A loop rich in glycine offers an antibody exposed backbone but few side chains to grip, and a surface that mixes greasy residues with charged ones makes it hard to bury the first without stranding the second. The site considered here, on a bacterial MaoC-like domain-containing protein, poses both problems.

The target sequence is: MAINIEIGQEIPGLSKTAFSPIEQDARNPIHTDEYAQKQGMQGALVPGSTLLSYMLEMLYNTFEEKWLHSGKINISFIGGGAVNGDQITTHGKIKSIDPQEGGNRITLDLWMENQDGVKIMVGEASCLR

The starting antibody Fv is: VH: EVQLVESGGGLVQPGGSLRLSCAASGFTLSLRSIHWVRQAPGKGLEWVASIRAGNGRASYADSVKGRFTISADTSKNTAYLQMNSLRAEDTAVYYCARLISEDTQYWGQGTLVTVSS VL: DIQMTQSPSSLSASVGDRVTITCRASQSILDFLAWYQQKPGKAPKLLIYSADKLQSGVPSRFSGSRSGTDFTLTISSLQPEDFATYYCQQSISLLLTFGQGTKVEIK

Modelled complex:
């Protein structure tokens, strides 16, 4: 599958309903719906590793084998994360294309946002293409 | 038509309290964030507080922490700013704003709060 | 906390001039910067969102750009209705930080 590789273009993103079933049975109470209601939250806090997995899925869907061989990622969790039921979108925007041995290194700005437009993850990735 | 209307401003003595309201129409408040931004006479815009209406999570500027409380009543489609222990430097026009997305924003007309002896 | 440093604090210009206002973020905010115009007694009006995207109904003489953490608002040919105060604002976090403002006055 070919995508248009131009600076400023977004790669195909993902839409997810944030959810972690393991967290309904978790030993850490901050990841249960019961705890969330006691704290005035809509639902259990989704682990950062789950949110990261959505971002990695987006990158793998575009770069495939090249991601596994040459992918680099650096992210920060912000905005208080996500709770079960949040509608999440992942985004990757091409920032630079740099010639390198073995092809071009594509660098992307990354972000994840919820249904309110609040950014809950931001970062950068790169990959050969 | 989407509208935000602030009310509750007025003259209050230092140390007093005042509750501002931001009534929303044309959209459902429970799904969106609401922000309060103030502007002292002749000064720039200063963010005051925000609430994520969906989960009730609030954030406050350091200048108002412990004194102001932002809240939402989804049954009345209204956000509130409870202002306690008011000081002269809290004198400002208070705007409520709704940022649906990067390109879709609504601002109220503002309500004046004057804190003076 | 993210600091937004805006310059200049004021400028004087004539109708037809090209005006440039800058804003620097204290850390990366990606493209999540907005520019607002405010006239006396009015609420702020969104001009530019996502660093370089023009809001619907805003004249094309307004443009925005980003270079790293440096952002620029440009008015290509100043019109009489453009005399106002301009603010940048980061939208990456719930702590909505504004620049100090730039007052554009008639020369």
């Amino acid at each position: 599958m070919a995508i248009n590789i131009e600076i400023g273009q977004e790669i195909p993103g993902l839409s997810k309903t944030a959810f972690s079933p393991i967290e309904q049975d978790a030993r850490n109470p901050i990841h249960t719906d019961e705890y969330a209601q006691k704290q005035g939250m809509q639902g259990a806090l989704v682990p950062g590793s789950t949110l990261l997995s959505y971002m990695l899925e987006m990158l793998y869907n575009t770069f495939e084998e090249k991601w596994l061989h040459s992918g680099k990622i650096n992210i920060s969790f912000i905005g208080g994360g996500a709770v079960n039921g949040d509608q999440i979108t992942t985004h990757g925007k091409i920032k630079s294309i740099d010639p390198q041995e073995g092809g071009n290194r594509i660098t992307l700005d990354l972000w994840m946002e919820n249904q309110d437009g609040v950014k809950i993850m931001v970062g950068e990735a790169s990959c050969l293409r | 038509e989407v509208q935000l209307v602030e009310s509750g401003g007025g003259l209050v003595q230092p140390g007093g309290s005042l509750r501002l309201s931001c009534a929303a129409s044309g959209f459902t408040l429970s799904l969106r964030s609401i922000h309060w931004v103030r502007q002292a006479p002749g000064k720039g815009l200063e963010w005051v507080a925000s609430i994520r209406a969906g989960n009730g999570r609030a954030s406050y500027a350091d200048s108002v922490k412990g004194r102001f409380t932002i809240s939402a009543d989804t049954s009345k489609n209204t956000a509130y700013l409870q202002m306690n222990s008011l000081r002269a430097e809290d004198t400002a026009v208070y705007y409520c704003a709704r940022l649906i997305s990067e390109d879709t924003q609504y601002w109220g007309q503002g309500t004046l709060v004057t804190v003076s002896s | 906390d993210i600091q937004m440093t805006q310059s200049p604090s004021s400028l004087s210009a004539s109708v037809g001039d090209r005006v440039t206002i800058t804003c620097r973020a204290s850390q990366s905010i990606l493209d999540f910067l907005a520019w607002y115009q405010q006239k006396p007694g009015k609420a702020p009006k969104l001009l530019i969102y996502s660093a370089d995207k023009l809001q619907s109904g805003v004249p094309s003489r307004f443009s925005g750009s980003r270079s790293g953490t440096d952002f620029t608002l440009t008015i290509s040919s100043l019109q009489p209705e453009d005399f106002a105060t301009y603010y940048c604002q980061q939208s990456i976090s719930l702590l909505l930080t504004f620049g100090q403002g730039t007052k554009v006055e008639i020369k």

Binder residues are marked HC for the heavy chain or LC for the light chain, and numbering runs sequentially along each chain rather than by an antibody scheme. The structures are predictions, and the effect of each swap is inferred from them, not measured. Each candidate is compared with the parent sequence, meaning the best design so far. At the outset this is the starting Fv, which has no reliable modelled position on the target.

The first candidate swaps L to F at HC position 99 and I to K at LC position 92. With these swaps, the binder is expected to bind less tightly. They put an aromatic ring in CDR-H3 and a positive charge in CDR-L3, each in place of an aliphatic side chain. Neither design docks convincingly, so contacts cannot explain the decline.

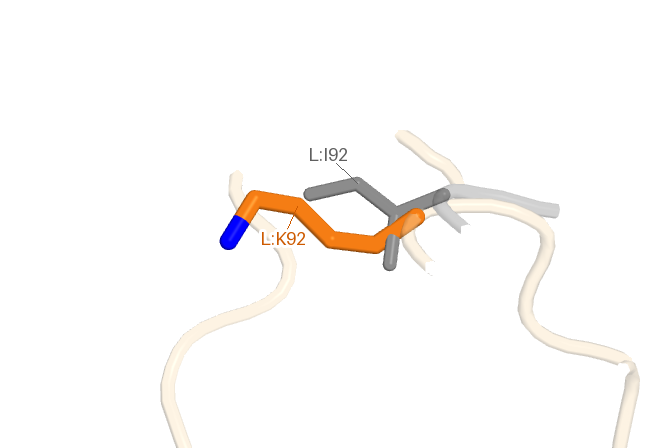
I to K at LC position 92, with the old binder laid onto the new pose, the old side chain gray and the new one orange; target residues, blue in close-ups, are too distant to appear. Throughout, dashed lines are the polar contacts of just the one model drawn; the discussion ignores those that don't recur across predictions.

The next candidate pairs L to R at HC position 31 with I to E at LC position 92, and its predicted binding is weaker than the parent sequence's. Both swaps trade hydrocarbon for charge. Either sign of charge at LC 92 has now accompanied a loss, but with partner swaps and uncertain poses, that position cannot be singled out.

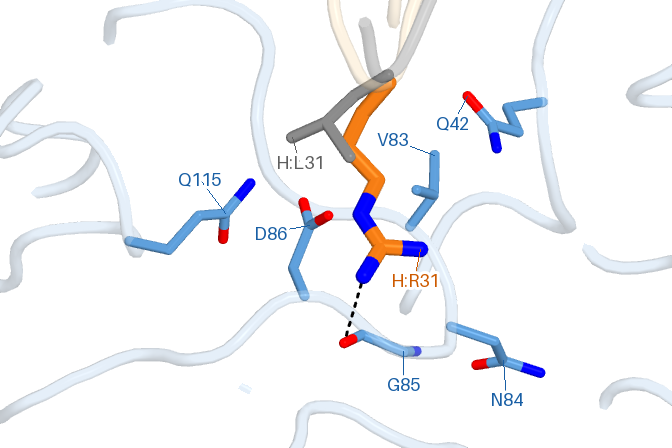
L to R at HC position 31, with the old binder laid onto the new pose, near target Q42, V83, D86 and Q115.

In CDR-L1, a candidate swaps L to A at LC position 30 and F to L at LC position 32. Its computed affinity appears lower than that of the parent sequence. Both side chains shrink, which may leave less hydrophobic surface to bury, though the docking is still too uncertain to confirm this. The starting Fv remains the parent sequence.

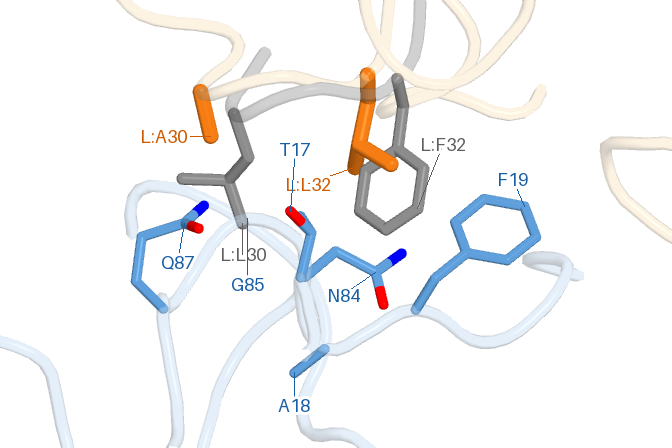
L to A at LC position 30 and F to L at LC position 32, with the old binder laid onto the new pose, near target T17, F19, N84 and Q87.

The candidate with A to V at HC position 53 and I to V at HC position 100 should bind more tightly than the parent sequence, and both swaps are carried forward. The Fv now settles into a credible pose. HC V100, in CDR-H3, makes a backbone-to-backbone hydrogen bond with target G117, while HC V53, in CDR-H2, has no lasting contact. A shorter side chain may let the CDR-H3 backbone approach, but the gain could come from either swap.

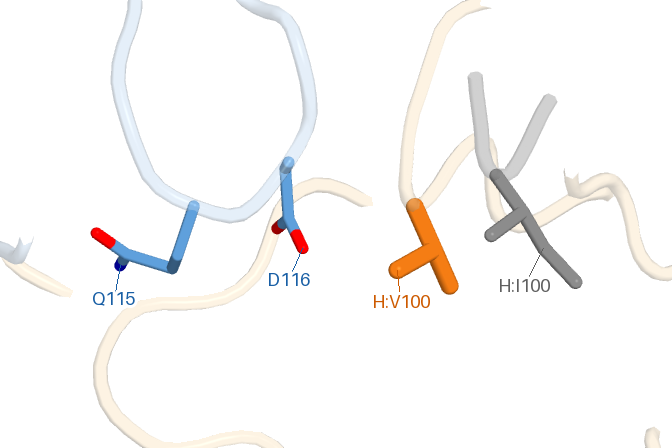
I to V at HC position 100, beside target Q115 and D116.

With L to Y at HC position 99 and L to R at LC position 30, the binder is expected to bind far less tightly. In the parent sequence, HC L99 only grazes target D116 and LC L30 rests against target D109. The candidate loses its defined pose altogether. Arginine might look like a natural partner for that aspartate, but a nearby opposite charge does not guarantee a salt bridge. The bulkier tyrosine could equally be responsible, and both swaps are dropped.

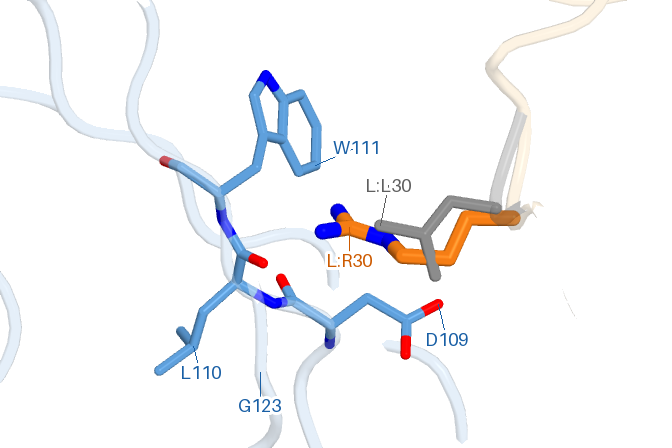
L to R at LC position 30, with the candidate laid onto the earlier pose, near target D109, L110, W111 and G123.

For S to V at HC position 33, the prediction against the parent sequence is stronger binding, and the valine is kept. This CDR-H1 residue has a backbone hydrogen bond to target D116 both before and after. Elsewhere, hydrogen bonds disappear between HC L31 and target Q115, HC N55 and target G80, and HC V100 and target G117. The contacts therefore do not account for the gain. One possibility is that the β-branched valine steadies the loop facing the aspartate.

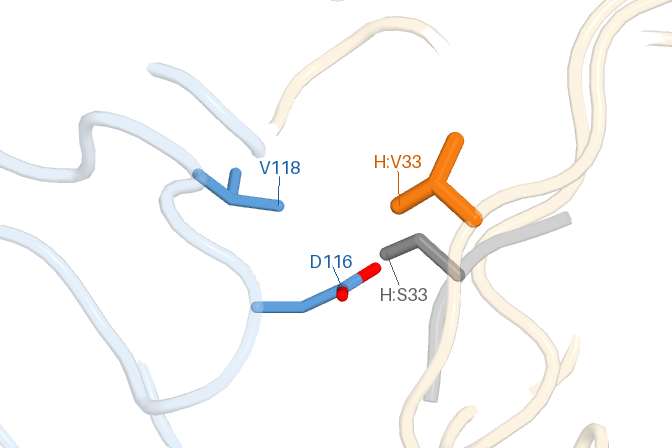
S to V at HC position 33, beside target D116 and V118.

Swapping L to M at LC position 94 gives a modelled affinity that seems lower than the parent sequence's. The CDR-L3 leucine lies against target G79 and V118, whereas methionine keeps only V118. The candidate regains the backbone hydrogen bond from HC V100 to target G117 and adds a salt bridge from HC E102 to target K119, yet still falls behind. A flexible, unbranched side chain may fit less well beside the glycine loop, and leucine stays.

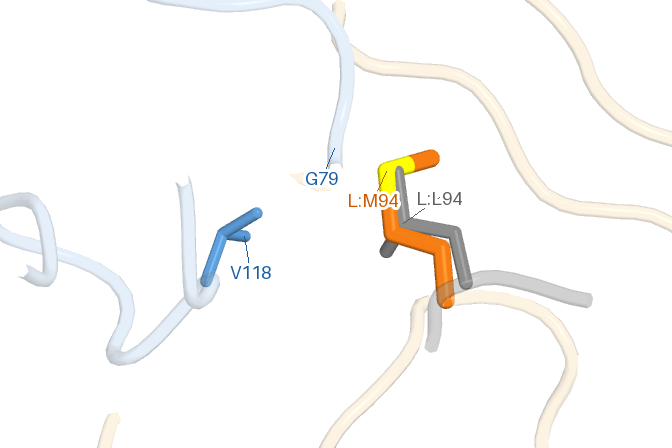
L to M at LC position 94, beside target G79 and V118.

A candidate with V to P at HC position 33 and L to K at LC position 94 should bind much less tightly than the parent sequence. It can no longer be placed reliably on the target. Proline lacks the amide hydrogen that HC V33 presumably donates to target D116, and lysine brings a charge to where LC L94 meets the nonpolar target residues G79 and V118. Either could be enough to unseat the binder.

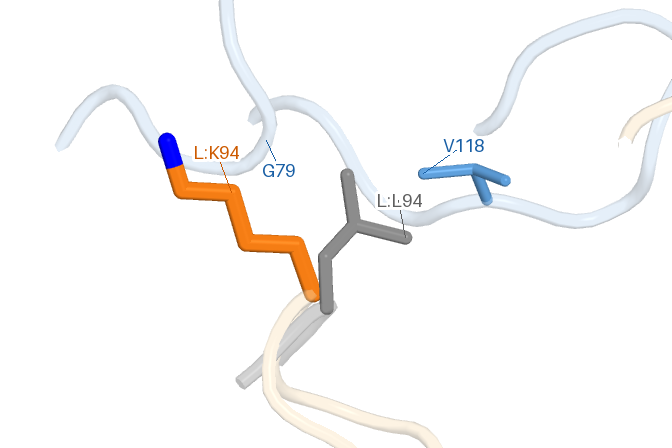
L to K at LC position 94, with target G79 and V118.

With R to Y at HC position 57 and I to L at LC position 92, the binder is expected to bind more tightly, and this becomes the parent sequence. HC R57 touches target G80, while the tyrosine covers both G79 and G80, plausibly because a flat ring lies well on bare backbone. LC I92 meets only target V122, while the leucine also reaches I78 and K119.

The neighbours in CDR-H2 join in. HC R52 and HC N55 gain hydrogen bonds to the backbone of target G80, and HC R52 settles against target V118, although the salt bridge from LC R66 to target D109 is lost. Both swaps broaden the packing, so neither can take sole credit.

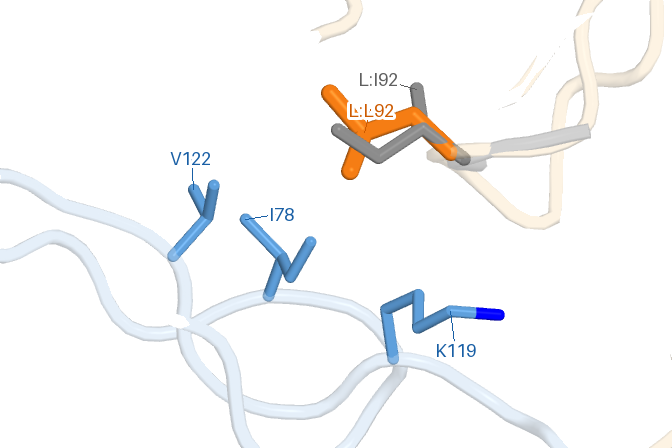
I to L at LC position 92, among target I78, K119 and V122.

For L to I at LC position 94, predicted binding is about equivalent to that of the parent sequence, which stays as it is. Isoleucine merely brushes target G79 and gives up V118, and HC R52 also loses its packing on target V118. The thinner contacts do not explain the even result. Set beside methionine, it suggests that a branched aliphatic shape matters more here than contact with V118.

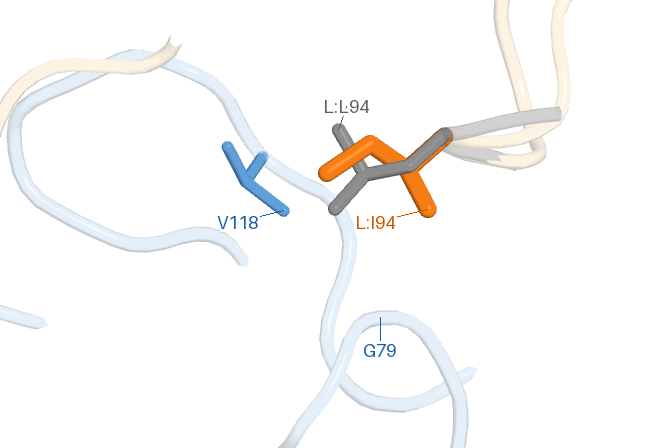
L to I at LC position 94, with target G79 and V118.

Another candidate swaps L to G at HC position 31 and L to I at LC position 30. Its computed affinity appears higher than the parent sequence's, and both swaps are retained. HC L31 leans on target Q42 and hydrogen-bonds through its backbone to target Q115, whereas glycine only skims those residues and D116. At LC 30, isoleucine keeps target D109 and exchanges V122 for W111. The broad tryptophan ring may be a better packing partner, or glycine may relax CDR-H1, and the two effects cannot be separated.

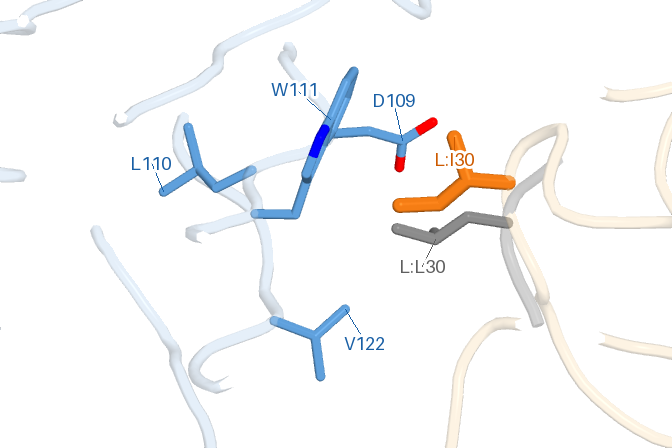
L to I at LC position 30, near target D109, L110, W111 and V122.

The candidate with E to G at HC position 102 and T to L at HC position 104 should bind more tightly than the parent sequence, and takes its place. HC E102 forms a salt bridge with target K119 but also sits near the like charge of target E113. Glycine gives up both and makes a backbone-to-backbone hydrogen bond with target D116, as its neighbour HC S101 now does. HC 104 has no persistent target contact as either residue, though an indirect effect remains possible.

The contacts around target D116 rearrange. HC V33 trades its hydrogen bond for packing, HC R32 loses its packing, and HC R98 loses its salt bridge. A reasonable inference is that removing the glutamate relieves repulsion and lets the CDR-H3 backbone pair with the target loop.

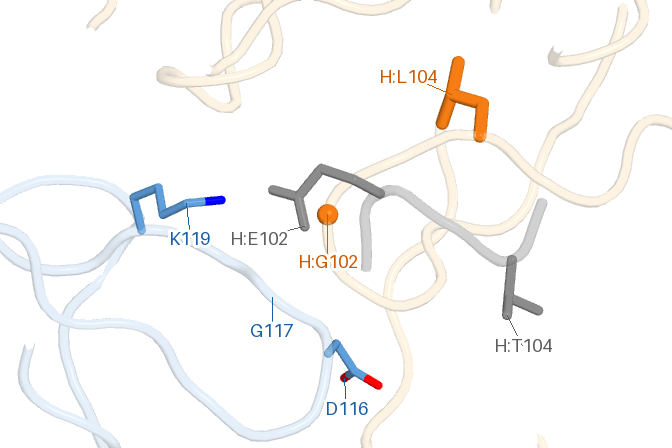
E to G at HC position 102 and T to L at HC position 104, with the old binder laid onto the new pose, and target D116, G117 and K119.

With D to A at HC position 103 and L to G at LC position 96, the binder is expected to bind about as tightly, and the parent sequence is unchanged. Neither position engages the target steadily before or after, which probably explains why trimming them is tolerated. HC V33 stops packing against target D116, at no evident cost.

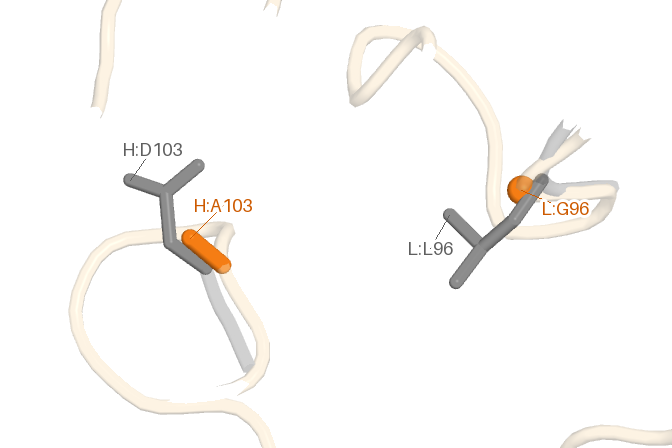
D to A at HC position 103 and L to G at LC position 96, with no target residue near enough to show.

For R to I at HC position 32 with L to F at LC position 92, the prediction against the parent sequence is far weaker binding. HC R32 forms a salt bridge with target D116, which isoleucine hardly reaches. LC L92 fits against target K119 and V122, whereas phenylalanine keeps only V122. The packing of HC V33 on target D116 also goes. Depriving the aspartate of its counter-charge is a likely cost, but the rigid ring may fit poorly too.

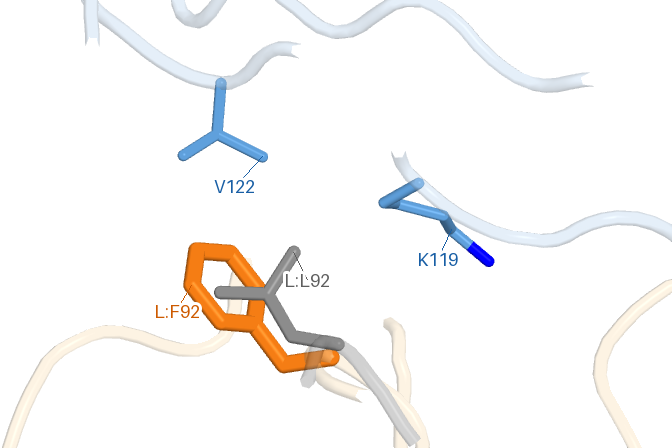
L to F at LC position 92, beside target K119 and V122.

The best design overall carries HC G31, V33, V53, Y57, V100, G102 and L104, together with LC I30 and L92. It is predicted to bind far better than the starting Fv, and its interface is modelled with confidence.

Its sequence is: VH: EVQLVESGGGLVQPGGSLRLSCAASGFTLSGRVIHWVRQAPGKGLEWVASIRVGNGYASYADSVKGRFTISADTSKNTAYLQMNSLRAEDTAVYYCARLVSGDLQYWGQGTLVTVSS VL: DIQMTQSPSSLSASVGDRVTITCRASQSIIDFLAWYQQKPGKAPKLLIYSADKLQSGVPSRFSGSRSGTDFTLTISSLQPEDFATYYCQQSLSLLLTFGQGTKVEIK

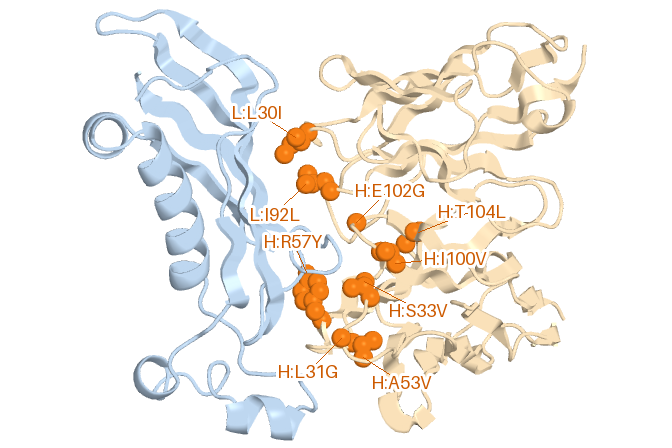
The whole final complex, with the target pale blue, the binder pale orange and the side chains that differ from the start as orange spheres.

The predictions favor a binder that surrounds target D116, with a positive charge at HC 32, valine over serine at HC 33, and a CDR-H3 that offers backbone hydrogen bonds through HC S101 and G102. At the target's glycine loop, G79 to G81, they favor a flat aromatic ring at HC 57 and hydrogen-bond donors at HC R52 and N55, with the arginine also pairing with target D86.

On the light chain, they favor branched aliphatic side chains: isoleucine at LC 30 against target D109 and W111, leucine at LC 92 against target K119 and V122, and leucine or isoleucine at LC 94 near target G79. LC F32 adds packing on target W111 and K119, and LC D31 pairs with target K93.

They disfavor methionine at LC 94. On the less certain evidence of paired swaps, they also argue against charges at LC 30, 92 or 94, aromatic rings at HC 99 or LC 92, proline at HC 33, and giving up the arginine at HC 32.